Minibinder variants against Immunity protein 8

The binder covered a face of Immunity protein 8, from Cytophagales, made mostly of strands and edged by loops, where acidic side chains lay among aromatic and aliphatic ones. All structures and binding changes here were computed, and none was checked by experiment.

Target sequence: MLFSFTSPDIKVTIEAYFNDAGGLVVDGYDIGKSVEDYFGDSDYEYVLTVPQPEVAKLYTLFSLPLNERSALLRHLQSQFNTHHCYSDIKSFLEKNQVHYESFSWN

Starting 89-residue minibinder: SKRALLEEIFRRARQISDRTARRATWRILNVTGVDALSEEDLYEVLGHLEDARRELRELQRRGASQEELMEAVERFGEIVRRIRERAQQ

Co-folded model of the target and the binder:
């Protein structure tokens, strides 16, 4: 869990985990009245995936032992733990030339 | 292209009307790593997603329980995991 927020008007959940192909996923989900008022649909889903070959760059960038998945996830939690964490991660990846795929839906 | 197939798969998953089933399907696609599949395997996933969507619509039309909807989603998830496992062999 990178960020979680709940109010009467909105619930935001942003998680990081490894997929079964070894890629790093950052998965976001916003739901509530505020989302419905803005998008016309109560759900907003967004995801980015760093493919497995690119994840290796992150261990080096964060000065972590190679392939220590738990260490990488803990580091992400310590550095990217605000409601801006999804966009901050995207910016970090782009700045450091780490390839990722992203999709967002409403 | 592979990007276009991925976009179509996620777009179709978003068309599932039941929120819980839609969320679970989206999570299955993310966790299994469909982005790592070949174009051929993605065509197969799309076909099975369409089958699952058809089943979900039928279950909803009959007034099926939330548990029945989630069972259909889990059957789809098993198929996708099998495809991913086959691709890694």
């Amino acid at each position: 869990m990178l960020f979680s927020f709940t109010s009467p008007d909105i619930k935001v959940t942003i998680e990081a985990y490894f997929n079964d192909a070894g890629g790093l996923v950052v998965d976001g989900y916003d739901i509530g009245k505020s989302v419905e008022d803005y998008f016309g649909d109560s759900d907003y889903e967004y995801v980015l995936t760093v493919p497995q070959p690119e994840v290796a760059k992150l261990y080096t960038l964060f000065s972590l032992p190679l392939n220590e998945r738990s260490a990488l996830l803990r580091h992400l939690q310590s550095q990217f733990n605000t409601h801006h964490c999804y966009s901050d991660i995207k910016s970090f990846l782009e700045k450091n030339q780490v390839h990722y795929e992203s999709f967002s839906w409403n | 292209s592979k990007r276009a197939l991925l976009e179509e798969i996620f777009r179709r998953a978003r068309q599932i009307s039941d929120r819980t089933a839609r969320r679970a399907t989206w999570r299955i696609l993310n966790v299994t790593g469909v982005d790592a599949l070949s174009e051929e395997d993605l065509y197969e996933v799309l076909g099975h997603l369409e089958d699952a969507r058809r089943e979900l619509r039928e279950l909803q039309r009959r007034g099926a329980s939330q548990e029945e909807l989630m069972e259909a989603v889990e059957r789809f998830g098993e198929i996708v995991r099998r495809i991913r496992e086959r691709a890694q062999q």

Each trial made replacements in the reference, meaning the best binder up to that point, and was compared with it.

1. R22A/R84K was predicted to bind far more weakly. Arg22 in helix 2 had formed a salt bridge with target Asp43, and Arg84 in helix 4 another with target Asp20. The variant could not be placed reliably. Alanine cannot pair with an acid, which may explain part of the loss.

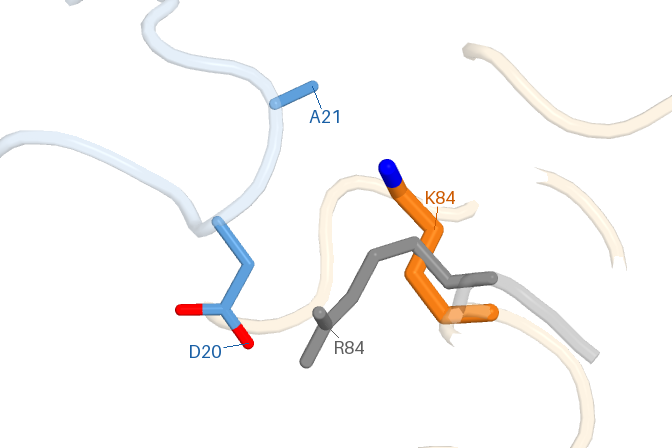
R84K beside target Asp20 and Ala21, with the old side chain gray, the new one orange and target residues blue. These views use one predicted model apiece and draw its polar contacts as dashes; the text follows the consensus of the predictions, so the two can differ.

2. With R84K/Q88H, predicted affinity was lower. Both original residues had held target Asp20, Arg84 by a salt bridge and Gln88 by a hydrogen bond to its backbone. No dependable model emerged, so a weakened hold on that loop was only an inference.

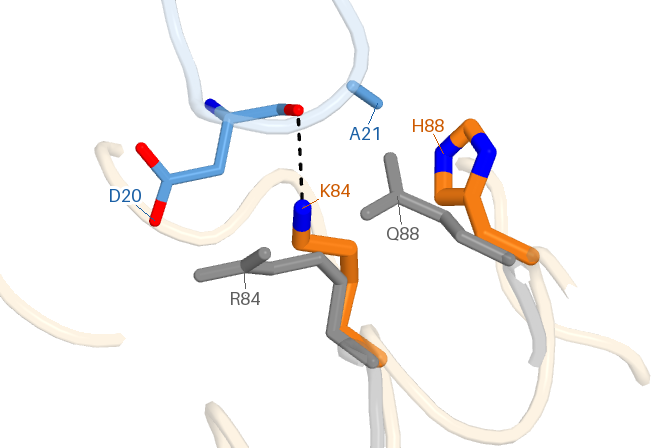
R84K/Q88H near target Asp20 and Ala21.

3. D35V was predicted to bind better and became the reference. This binder loop position rested against target Thr49 before and after, and valine probably suited the threonine's methyl group better than a carboxylate did. Removing negative charge near an acidic surface may also have helped. Elsewhere, binder Arg23 gained a salt bridge with target Asp27, while binder Gln88 lost its hydrogen bond.

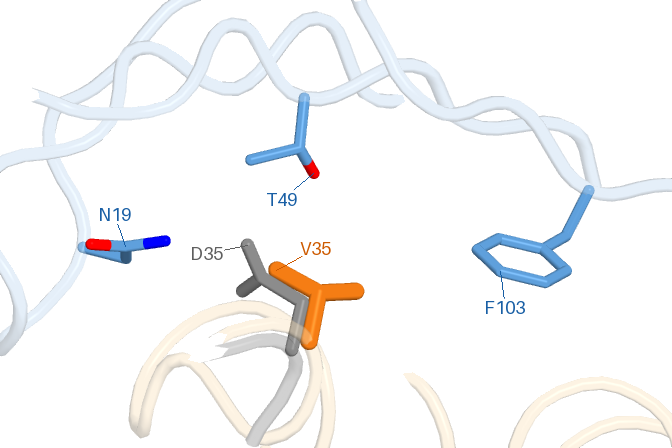
D35V with target Asn19, Thr49 and Phe103.

4. R14W/R23K gave a predicted loss. Trp14 in helix 1 lay against target Trp105 and hydrogen-bonded to the backbone of target Asn106, but gave up arginine's salt bridges to target Asp41 and Glu45. Binder Lys23 stayed on target Tyr29 without pairing with target Asp27. Either replacement could have been responsible.

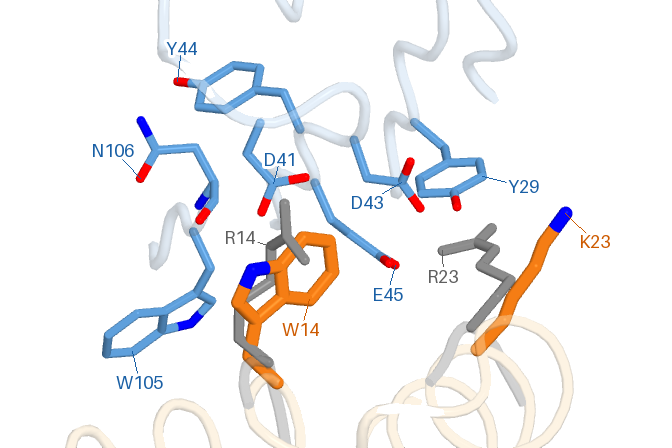
R14W/R23K among target Tyr29, Asp41, Asp43, Glu45, Trp105 and Asn106.

5. R3L/N30G was predicted to destabilize the complex greatly. Arg3 in helix 1 had engaged target Glu101, Ser102 and Phe103, while Asn30 in helix 2 had covered target Val47. The new binding mode was uncertain. Glycine may have both uncovered the valine and loosened the helix.

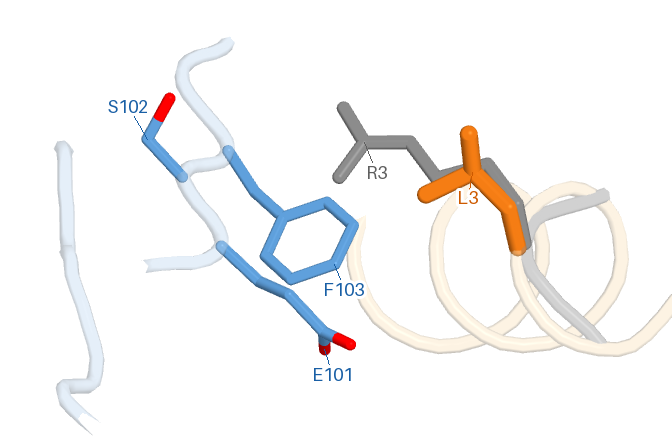
R3L beside target Glu101, Ser102 and Phe103.

6. For T32R/G33T, predicted affinity was much lower. Thr32, at the end of helix 2, and Gly33, in the following loop, had only grazed the target around Asn19 to Ala21. The variant had no trustworthy placement. Larger side chains may have crowded this edge, or the turn may have needed glycine's backbone freedom.

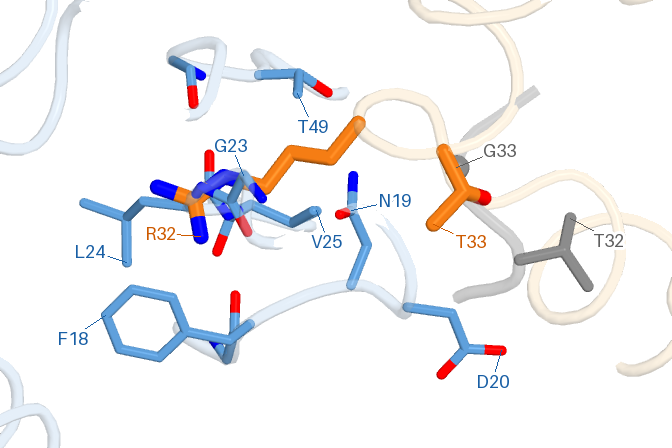
T32R/G33T laid onto the reference's pose, near target Tyr17, Asn19, Asp20, Val25 and Thr49.

7. V31A/T32N was predicted to bind worse. Ala31 in helix 2 kept the backbone hydrogen bond with target Asp20 but lost valine's packing against target Tyr17, and binder Asn32 remained peripheral. The bridge from binder Arg23 to target Asp27 also disappeared. New hydrogen bonds from binder Trp26 and Gln88 apparently did not compensate.

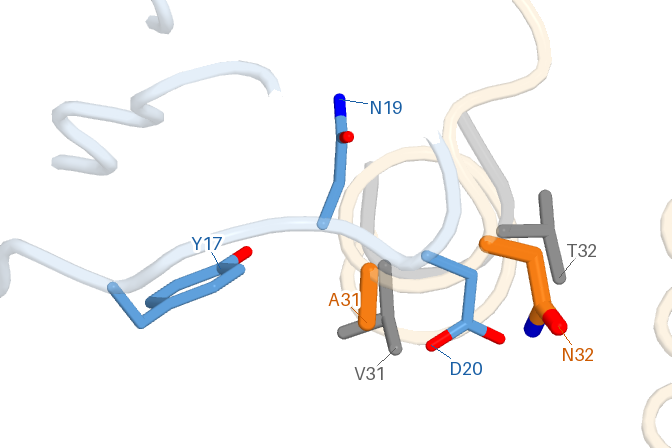
V31A/T32N with target Tyr17, Asn19 and Asp20.

8. A large predicted loss followed L6P/R23H. Binder Leu6 had touched target Phe103, and binder Arg23 had engaged target Asp27 and Tyr29. The new contacts could not be established. Proline probably disrupted helix 1, and the shorter, mostly neutral histidine would be a poor partner for the acid.

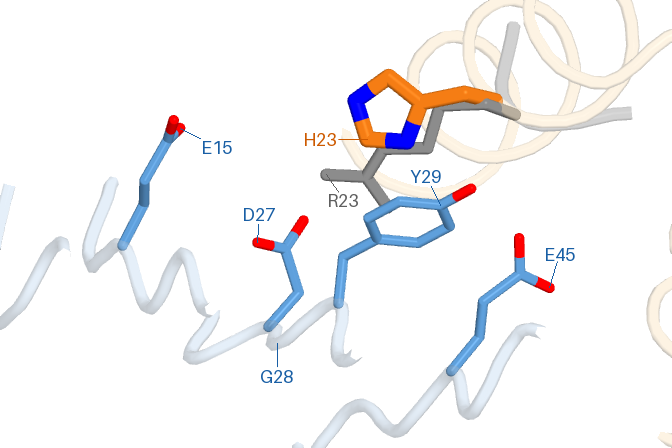
R23H near target Glu15, Asp27, Tyr29 and Glu45.

9. R14G/S17G was predicted to bind more tightly, and both replacements were carried forward. Binder Arg14's salt bridges gave way to a hydrogen bond from the Gly14 backbone to target Trp105, while loop position 17 made no lasting contact either way. Binder Arg22 now reached target Trp105, binder Arg23 paired with target Glu45, and binder Trp26 met target Phe103, although binder Arg19 lost its bridge to target Asp43. Removing bulk may have let helix 2 settle better, but neither glycine was tested alone.

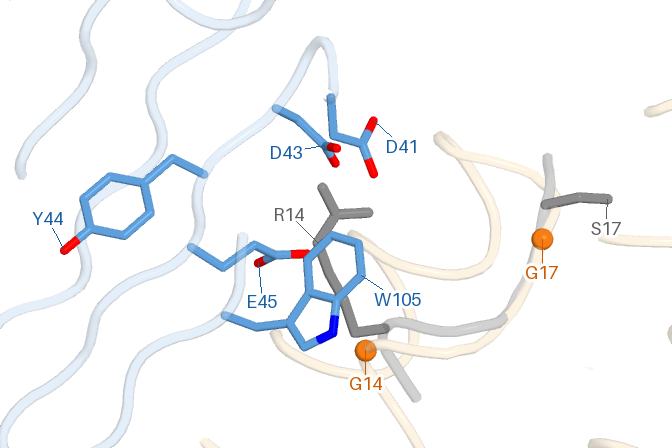
R14G/S17G with target Asp41, Asp43, Glu45 and Trp105.

10. L6R/R19K was predicted to bind more weakly. Binder Arg6 added a salt bridge to target Glu101, but neighboring binder Arg3 lost its hold on target Ser102 and Phe103. Lys19 in helix 2 paired with target Asp41 while losing arginine's contact with target Ile31 and hydrogen bond to target Ser42. The new charge pairs seemed to be worth less than what they displaced.

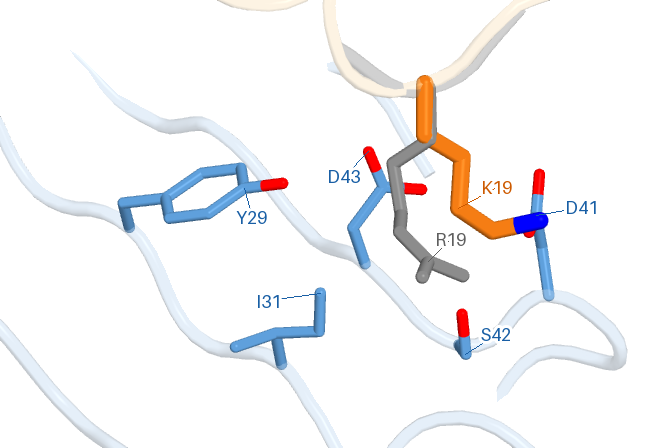
R19K among target Ile31, Asp41, Ser42 and Asp43.

11. R3S/R84L left predicted affinity about the same and was not kept. Binder Ser3 dropped arginine's contacts with target Glu101, Ser102 and Phe103. Binder Leu84 leaned on target Asp20, whereas Arg84 in this reference had leaned on target Ala21. Arg3 therefore looked dispensable, unless the leucine offset its loss.

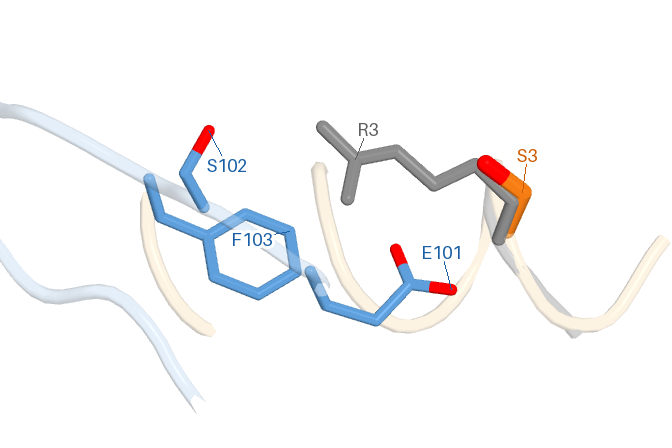
R3S beside target Glu101, Ser102 and Phe103.

12. R19T lowered predicted affinity. Binder Arg19 had stretched across target Ile31 and Asp43 and hydrogen-bonded to target Ser42, whereas threonine only brushed the surface. This single replacement suggested that the position needed a long side chain with a hydrogen-bonding tip.

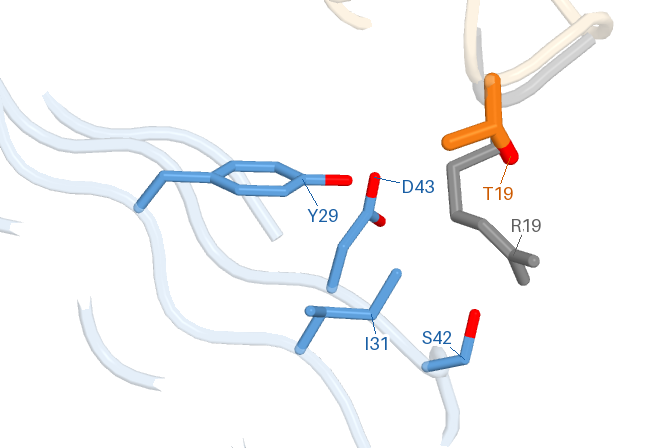
R19T with target Tyr29, Ile31, Ser42 and Asp43.

13. R27H was predicted to destabilize the complex. His27 in helix 2 still lay against target Tyr17, but arginine's salt bridges to target Glu15 and Asp27 were gone. Since the packing survived, lost charge pairing was the likely cause.

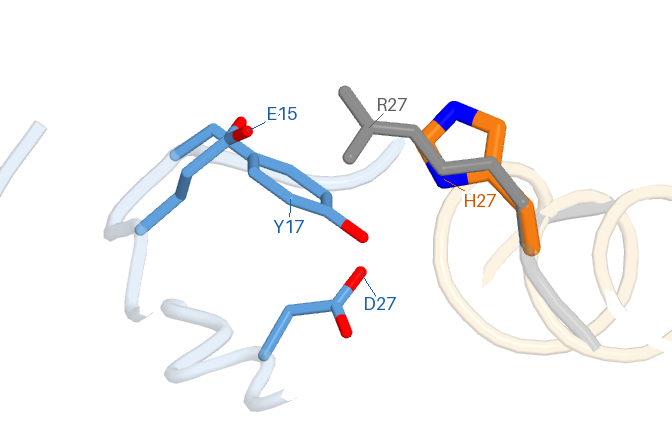
R27H beside target Glu15, Tyr17 and Asp27.

14. R3N/A36W was predicted to bind far worse. Binder Asn3 made no stable contact, while Trp36 in the binder loop spread over target Ala21, Thr49 and Pro51. Meanwhile, binder Phe10 left target Phe103, and binder Gly14 and Arg22 left target Trp105. Since serine had been tolerated at position 3, the bulky tryptophan may have levered the binder away from these aromatics.

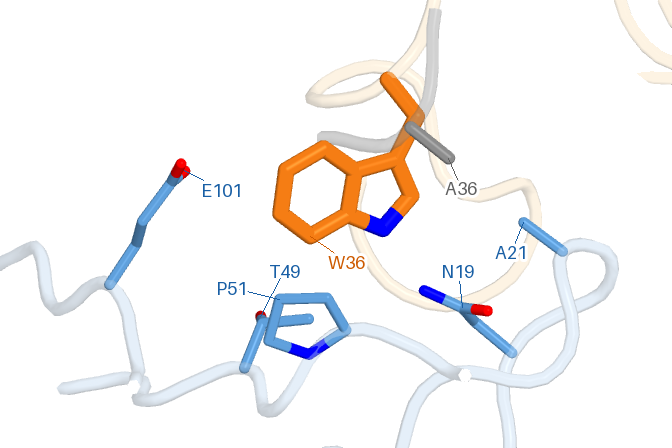
A36W near target Ala21, Thr49 and Pro51.

15. With L6A, predicted binding was essentially unchanged, and the reference stayed. Alanine in helix 1 still touched target Phe103, and binder Val35 now reached that ring too. Leucine's extra bulk apparently contributed little.

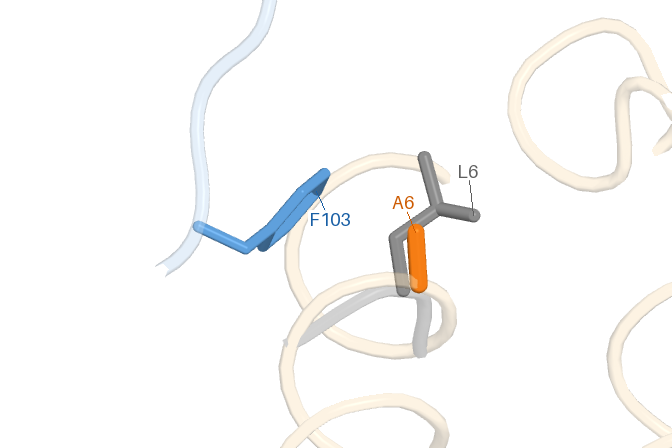
L6A beside target Phe103.

16. E7M/R22N brought a large predicted loss. Binder Met7 contacted target Phe103 as glutamate had. Binder Asn22 stayed against target Trp105 but lacked arginine's salt bridges to target Asp41 and Asp43, and binder Arg23 lost its bridge to target Asp27. Together with trial 1, this pointed to the charge at position 22, though neither trial isolated it.

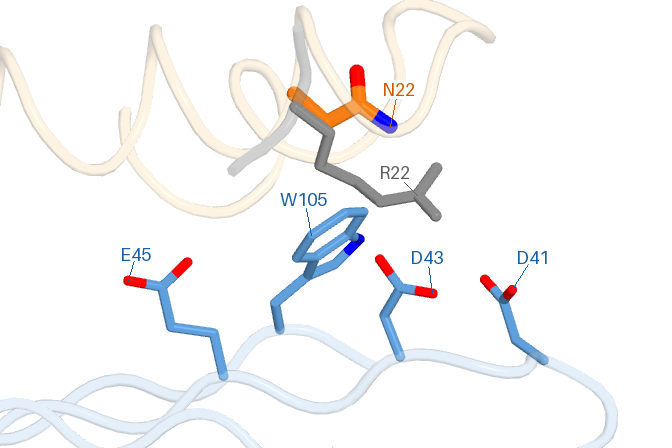
R22N with target Asp41, Asp43, Glu45 and Trp105.

17. F10Y/V31H was predicted to stabilize the complex and became the reference. Tyr10 in helix 1 kept contact with target Phe103 and extended to target Val47. Binder His31 preserved both the packing against target Tyr17 and the backbone bond to target Asp20, while binder Arg27 came off that tyrosine. Broader coverage by either ring could explain the predicted gain.

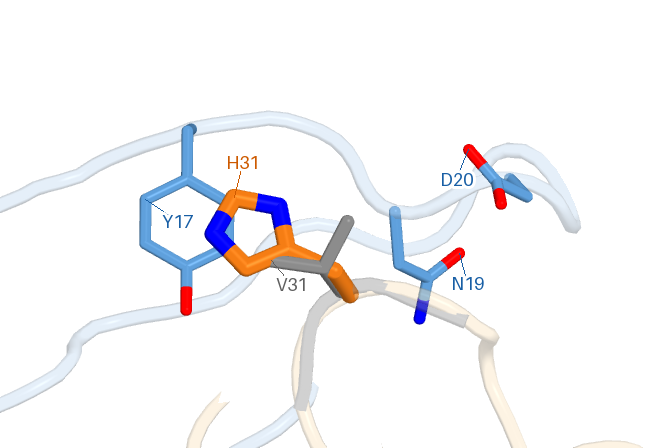
V31H near target Tyr17, Asn19 and Asp20.

18. R81G/Q88R made no appreciable difference to predicted affinity and was not adopted. In helix 4, position 81 had no persistent target contact before or after, and Arg88 lost only glutamine's glancing touch on target Ala21. Both positions seemed peripheral.

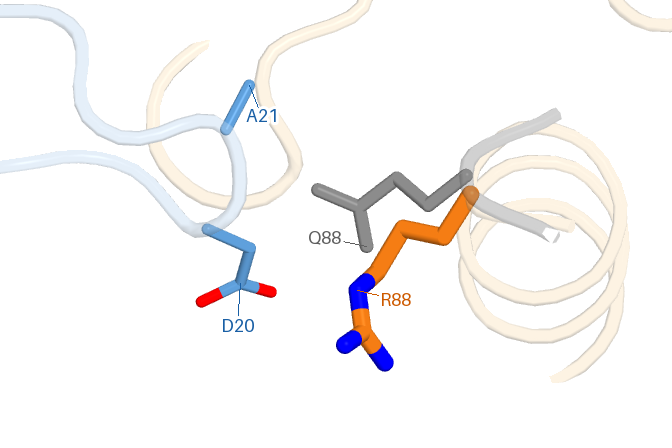
Q88R near target Asp20 and Ala21.

The best design overall came from trial 17 and carried F10Y/R14G/S17G/V31H/D35V. It was predicted to bind far more tightly than the start, and its interface was modelled with confidence.

Final sequence: SKRALLEEIYRRAGQIGDRTARRATWRILNHTGVVALSEEDLYEVLGHLEDARRELRELQRRGASQEELMEAVERFGEIVRRIRERAQQ

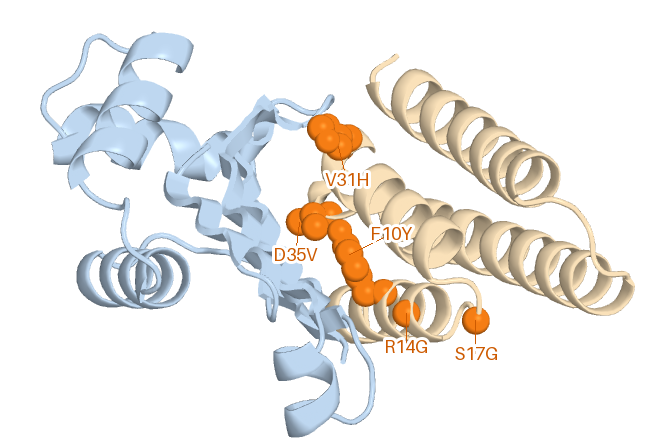
The whole final complex, with the target pale blue, the binder pale orange and side chains differing from the start as orange spheres.

The predictions favored a binder whose helix 2 presented arginines to the target's acidic face: Arg19 at target Ser42 and Asp43, Arg22 at target Asp43, Arg23 at target Asp27 and Glu45, and Arg27 at target Glu15 and Asp27. Single replacements supported positions 19 and 27 most directly. Binder Trp26, never varied, lay centrally against the target strands bearing Val47 and Phe103, with binder Asn30 alongside.

Around that core, the predictions favored a nonpolar valine at binder position 35, tyrosine at 10 together with histidine at 31, and the glycine pair at 14 and 17. Positions 3, 6, 81, 84 and 88 tolerated some changes. The predictions argued against shortening the helix 2 arginines, even to lysine, and against proline at 6, glycine at 30, alanine at 31 or added bulk at 32, 33 and 36, although most of these warnings rested on paired replacements.